Client: The target is bacterial glucose 1-dehydrogenase II, with this sequence: MSFKNKTIIITGGASGIGKATVEKFCHLGANVVIADLSDHGQQLSDSLNTAGHKTLFFKINVASEDENKALIEKTLQHFGGLDIIFANAGIAQDGSIDQLDFAHWKRLIDINLSAVYLLDKYAIEYWLKENKAGVIVNCGSIHSWVGKSGLTAYSASKKGGVNY

My starting nanobody, numbered sequentially along its chain, is: QVQLVEYGGGSVQAGGYLRLSCVASGSNLEEMLVGWYRQAPGKERELVASILLDIVTNYADSVKGRFTISRDNAKNTVYLQMNSLKPEDTAVYYCAAYSLVNLGSYYWGQGTQVTVSS

Consultant: All the structures and outcomes here are computed, from predictions of the binding interface, rather than measured.

Client: Does the Y98D variant improve binding to the target?

Consultant: No, predicted binding is neither better nor worse. In the binder's CDR3, Y98 lies against target V135, A153 and S155 and hydrogen-bonds to S155, whereas the short aspartate only grazes V135. Binder L100 gains contact with target I84 and V135, which may compensate. The starting design remains the current lead.

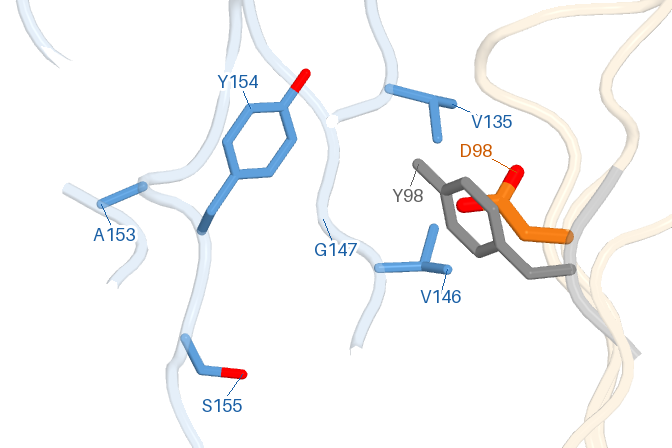
Y98D, with the old side chain in gray, the new one in orange, and target residues including V135, A153 and S155 in blue. The close-ups each come from a single predicted structure, whose polar contacts are dashed; only those that persist from model to model count as bonds in the text.

Client: Does N58Q leave the binder's affinity intact?

Consultant: Yes, predicted affinity is about the same, so the change is not kept. N58 in CDR2 touches target G150, and the longer glutamine also reaches L151. Binder Y98 picks up target Y164 while binder L33 loses target T152, which looks like an even trade.

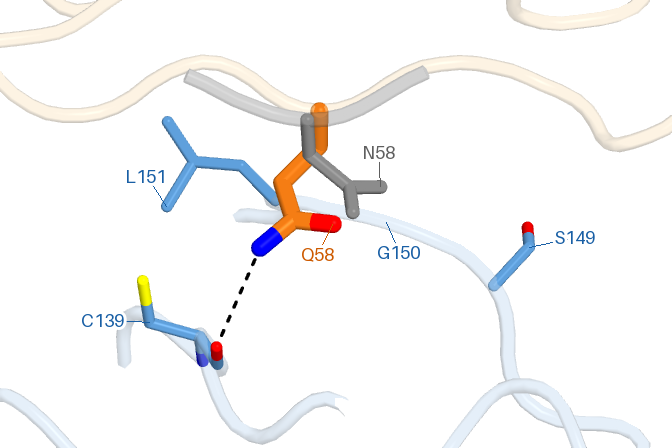
N58Q beside target S149, G150 and L151.

Client: Can you tell me how binding shifts, if at all, with I51V and L52I?

Consultant: It doesn't shift appreciably in the prediction, so the current lead stays. In CDR2, position 51 gives up a marginal contact with target L151, while position 52 keeps target F86 and swaps L151 for V137. Binder S50 loses its hydrogen bond to the target's L151 backbone, but binder L100 gains target I84. The contacts seem rearranged without net benefit.

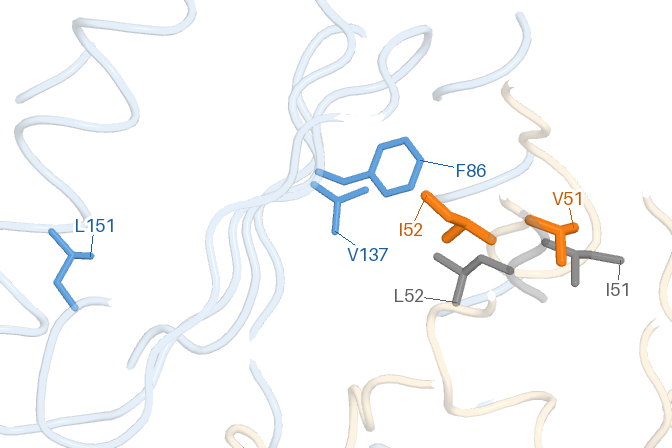
L52I and I51V near target F86, V137 and L151.

Client: Does the variant with E30D, V34T, S99D and L100F bind more tightly than the current lead?

Consultant: No, modelled binding is weaker. Binder positions 30, 34 and 99 have little or no target contact before or after. L100 in CDR3 touches target F3, and phenylalanine adds I84, V135 and V137, yet binder Y98 loses its hydrogen bond to target S155. This variant alone cannot show which change is responsible.

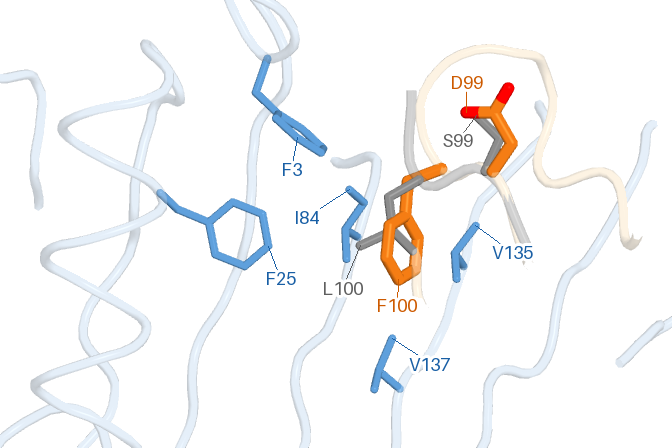
L100F and S99D with target F3, I84, V135 and V137.

Client: Suppose I introduce E31W, V56L, L100I and V101M. What happens to binding?

Consultant: Predicted binding decreases sharply. In the current lead, E31 hydrogen-bonds to target S2, V56 rests on target F86 and L151, and L100 and V101 meet target F3. The variant has no reliable placement on the target, so its contacts cannot explain the loss.

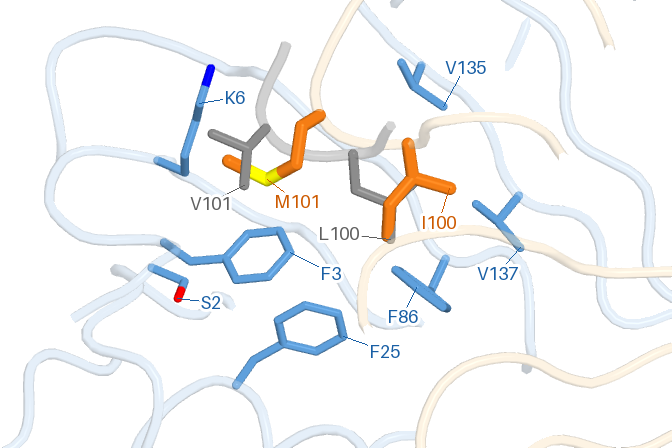
L100I and V101M near target S2, F3 and K6.

Client: Is the variant with L33G, L53V, Y98P and V101M an improvement?

Consultant: No, it is a large predicted regression. Binder L33 in CDR1 ordinarily covers target L151, T152 and A153, next to the patch under binder Y98, but the variant's position is uncertain. Glycine removes a hydrophobic side chain and proline restricts the backbone, so either could contribute, though this variant isolates neither.

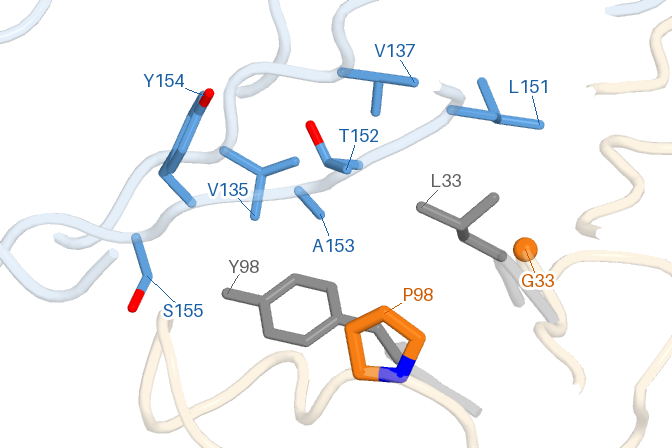
Y98P and L33G laid onto the earlier design's pose, with target L151, A153 and S155.

Client: Do L52D, N58Q, Y98F and L103V leave affinity intact?

Consultant: No, computed affinity drops steeply, and the binder moves. D52 leaves target F86 and L151, Q58 hydrogen-bonds to target K158, F98 relocates to target H143 and W145, and V103 keeps target A133 and V135 but loses G134. Putting a charge against hydrophobic F86 and L151 is a plausible cause, but it is not isolated.

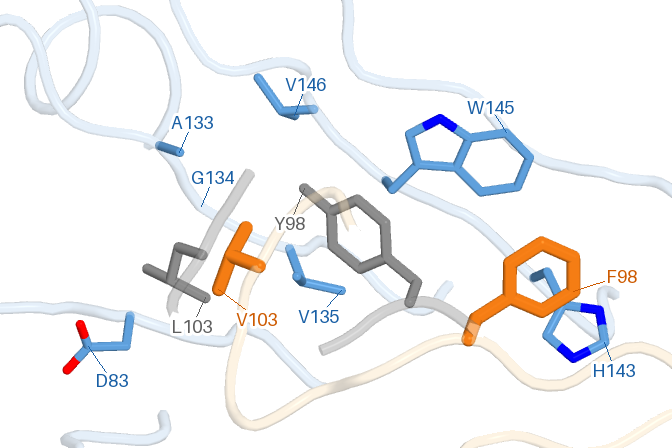
L103V and Y98F with target A133, V135, H143 and W145.

Client: How does binding shift, if at all, with I55H, V56L, L100A and L103Y?

Consultant: It shifts far downward in the prediction. The original aliphatic side chains meet target A20, F86 and L151 from CDR2, and F3 and A133 through V135 from CDR3. No trustworthy arrangement emerges for the variant. Altering size or shape across so much nonpolar surface may spoil the fit.

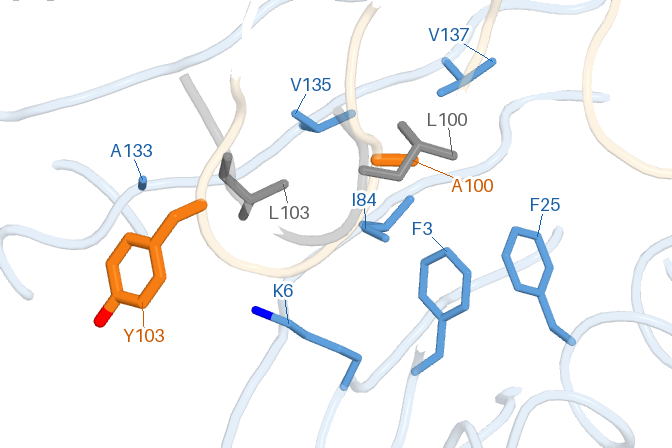
L103Y and L100A laid onto the earlier design's pose, near target F3, A133 and V135.

Client: With L53V and L100F, does the binder hold more tightly than the current lead?

Consultant: No, binding is predicted to be weaker. In CDR2, V53 retains the leucine's contacts with target K24 and F25. F100 again extends to target I84, V135 and V137, but binder V101 loses target F3 and binder L103 loses target G134. The ring may be displacing its neighbours.

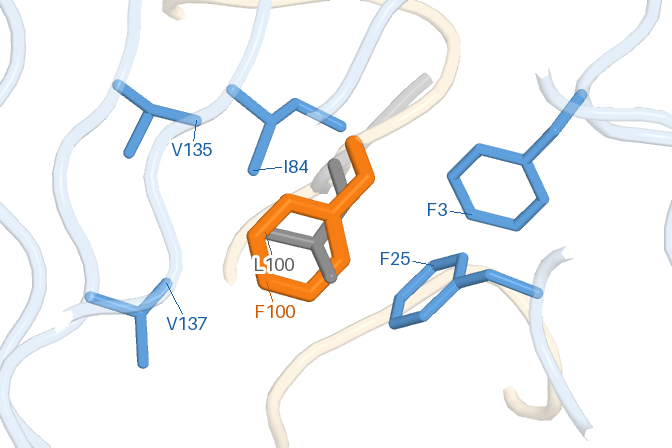
L100F among target F3, F25, I84, V135 and V137.

Client: What happens to binding if I introduce S50M, L52F, L100E and G104D?

Consultant: Expected binding decreases greatly, and the new contacts cannot be read with confidence. Methionine lacks the hydroxyl of binder S50, which hydrogen-bonds to the target's L151 backbone, and L52F adds bulk against target F86. L100E brings a charge to the ring of target F3, while G104D adds another near target S155. Any of these could contribute.

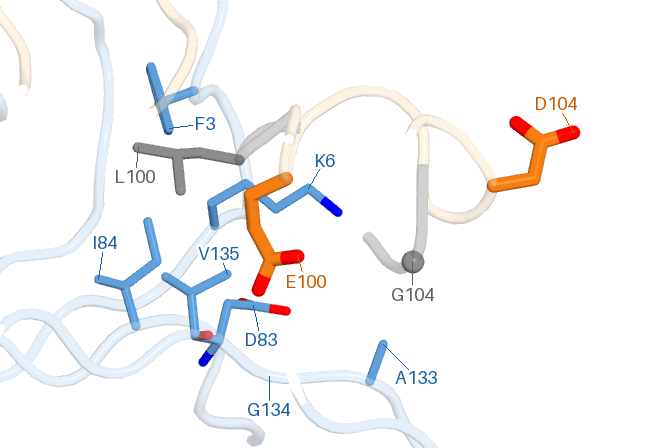
L100E and G104D near target F3, K6, I84 and V135.

Client: Does the variant with E31Y, L53Y, V56E and G104Q represent an improvement?

Consultant: No, it is a severe predicted regression, with no dependable picture of the complex. V56E puts a charge where valine meets target F86 and L151. The other changes add bulk near target S2, F25 and S155. Either effect could be harmful.

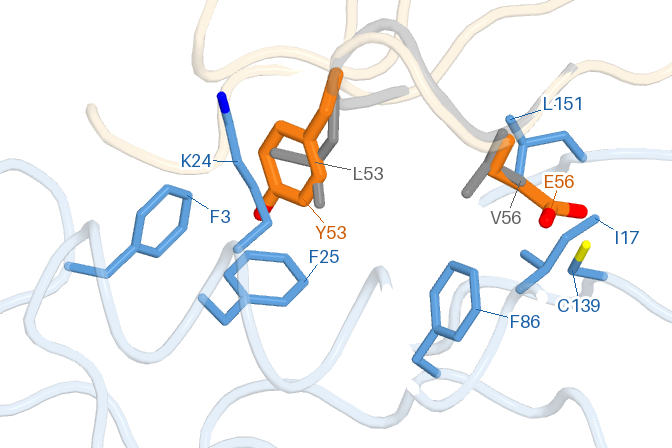
L53Y and V56E laid onto the earlier design's pose, with target K24, F25, F86 and L151.

Client: Do D54L and Y98G leave affinity intact?

Consultant: No, modelled affinity falls a long way, and the binder's placement becomes uncertain. D54 in CDR2 only brushes target K24, but leucine removes a negative charge near that lysine. Glycine strips away the ring that covers target V135, A153 and S155. Since Y98D is tolerated, losing the ring seems an insufficient explanation. A more flexible CDR3, the lost charge, or both may matter.

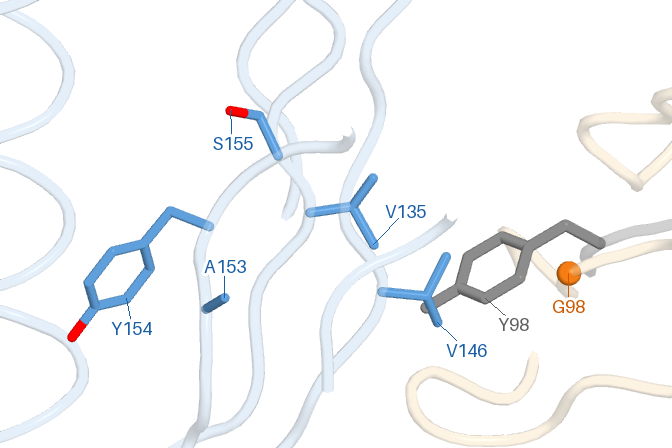
Y98G beside target V135, A153 and S155.

Client: How does binding shift, if at all, with L100F alone?

Consultant: It shifts downward in the prediction, so the starting design is still the current lead. As before, the ring keeps target F3 and adds I84, V135 and V137, while binder V101 loses target F3 and binder L103 loses target G134. This change could therefore account for both earlier losses that include it. A residue can touch more of the target and still leave the whole loop fitting less well.

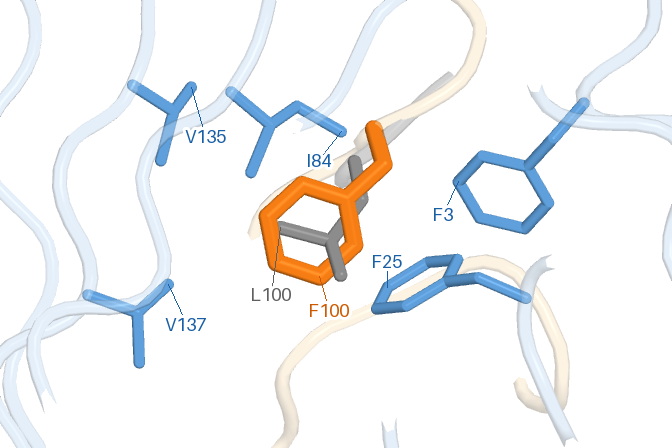
L100F on its own, with target F3, I84, V135 and V137.

Client: Does the variant with V34M and L103I bind more tightly than the current lead?

Consultant: Yes, it is predicted to bind more tightly, and it becomes the current lead. Position 34 in CDR1 makes no consistent target contact as either residue. In CDR3, I103 covers target A133, G134 and V135, just as leucine does. The contacts don't explain the gain. Methionine might improve the nanobody's internal packing, or isoleucine might fit that stretch better, but the two cannot be separated.

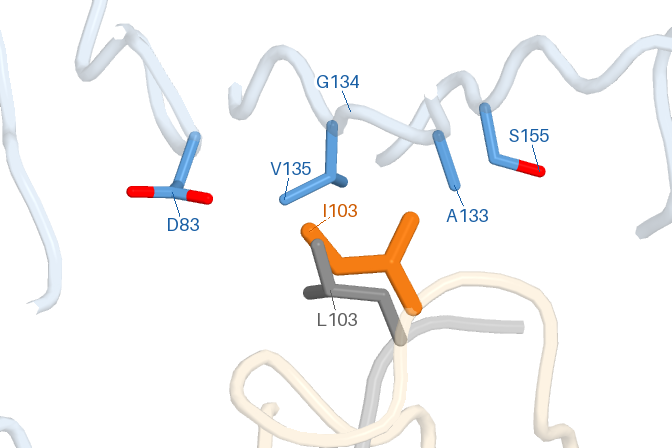
L103I against target A133, G134 and V135.

Client: I'm planning to add N28Y, L53N, I55T and T57N to that. What happens to binding?

Consultant: Computed binding decreases drastically, and the variant finds no convincing position. Binder N28 and T57 have little or no target contact to lose. L53 and I55, however, lie on the target helix bearing A20, K24 and F25, and making both polar may weaken the hydrophobic contact there. None of these changes is kept.

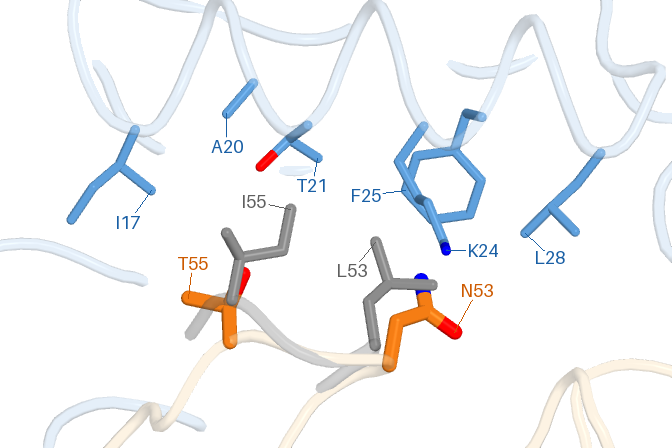
L53N and I55T laid onto the earlier design's pose, with target A20, T21, K24 and F25.

Client: Is the Y98W variant an improvement?

Consultant: No, predicted binding is about level, and tyrosine stays. In the current lead, Y98 touches target V135 and A153 and hydrogen-bonds to S155, whereas tryptophan makes no lasting contact. Binder I55 gains target K24 and binder V56 loses target L151. Together with Y98D, this suggests that the tyrosine's contacts are dispensable.

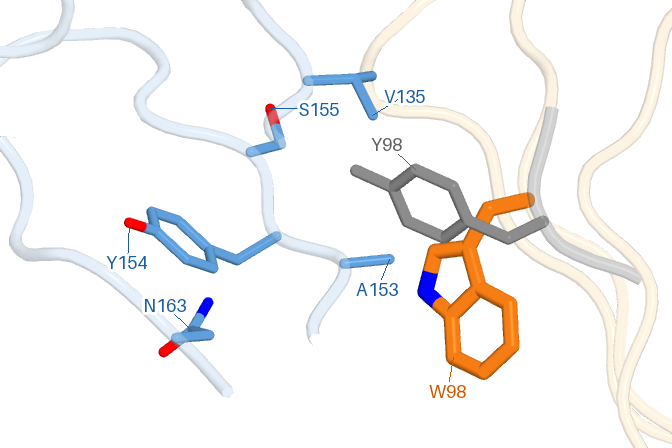
Y98W near target V135, A153 and S155.

Client: Does I103P leave affinity intact?

Consultant: Predicted affinity actually increases, so P103 joins M34 in the current lead. Proline sits on the same target residues, A133, G134 and V135, and binder V101 gains packing against target K6. Because its ring restricts the backbone, proline may hold CDR3 in a suitable shape while still offering a nonpolar surface.

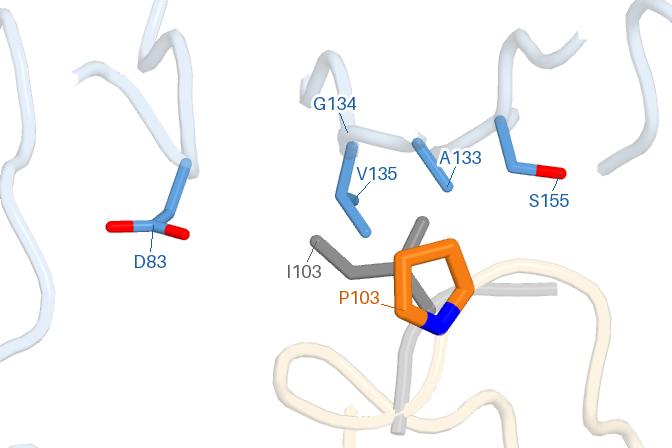
I103P against target A133, G134 and V135.

Client: Can you tell me how binding shifts, if at all, with I55F, V56I, Y98F and Y106Q?

Consultant: It shifts upward in the prediction, and all four changes are kept. In CDR2, F55 retains target A20 and trades T21 for K24, while I56 keeps target F86 and L151 but loses I17. In CDR3, F98 gives up target V135, A153, Y154 and the hydrogen bonds to S155, and rests on Y164 instead. Q106 skims target V162 and Y164, where tyrosine has no regular contact. Binder D54 also loses a salt bridge to target K24. Better nonpolar packing may outweigh the lost polar bonds, but no single change can take the credit.

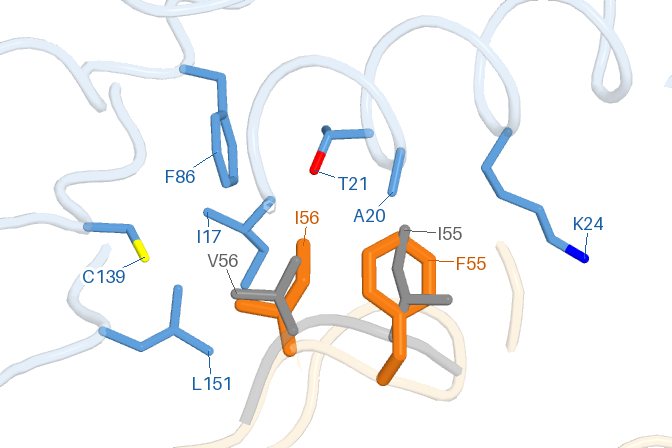
V56I and I55F with target A20, K24, F86 and L151.

Client: Which design is best overall?

Consultant: That one, which differs from the start by V34M, I55F, V56I, Y98F, L103P and Y106Q. Its predicted binding is far better, and its interface is modelled with confidence. Its sequence is: QVQLVEYGGGSVQAGGYLRLSCVASGSNLEEMLMGWYRQAPGKERELVASILLDFITNYADSVKGRFTISRDNAKNTVYLQMNSLKPEDTAVYYCAAFSLVNPGSQYWGQGTQVTVSS

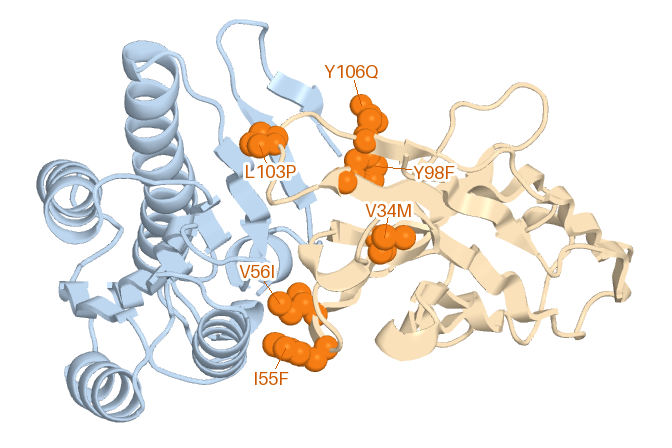
The whole final complex, with the target in pale blue, the binder in pale orange, and side chains that differ from the start as orange spheres.

Client: So what does this target want from a binder?

Consultant: The predictions favor a largely hydrophobic face. Aliphatic binder residues L33, L52 and I56 cover the patch formed by target F86 and L151, while L53 and aromatic F55 lie along the target helix at A20, K24 and F25. In CDR3, L100 and V101 meet target F3, and compact, rigid P103 suits target A133 through V135. Position 98 tolerates quite different side chains, with phenylalanine meeting target Y164 in the best design. Hydrogen bonds supplement this packing, from binder N28 to target S2 and from the binder's G104 backbone to target S155 and Y164.

The clearest thing to avoid is phenylalanine at binder position 100, which lowers predicted binding by itself. The predictions also disfavor charges at 52, 56 and 100, small polar residues at 53 and 55, and glycine or proline at 98, although that evidence comes only from combined changes. They favor nonpolar side chains sized to fit without disturbing their neighbours.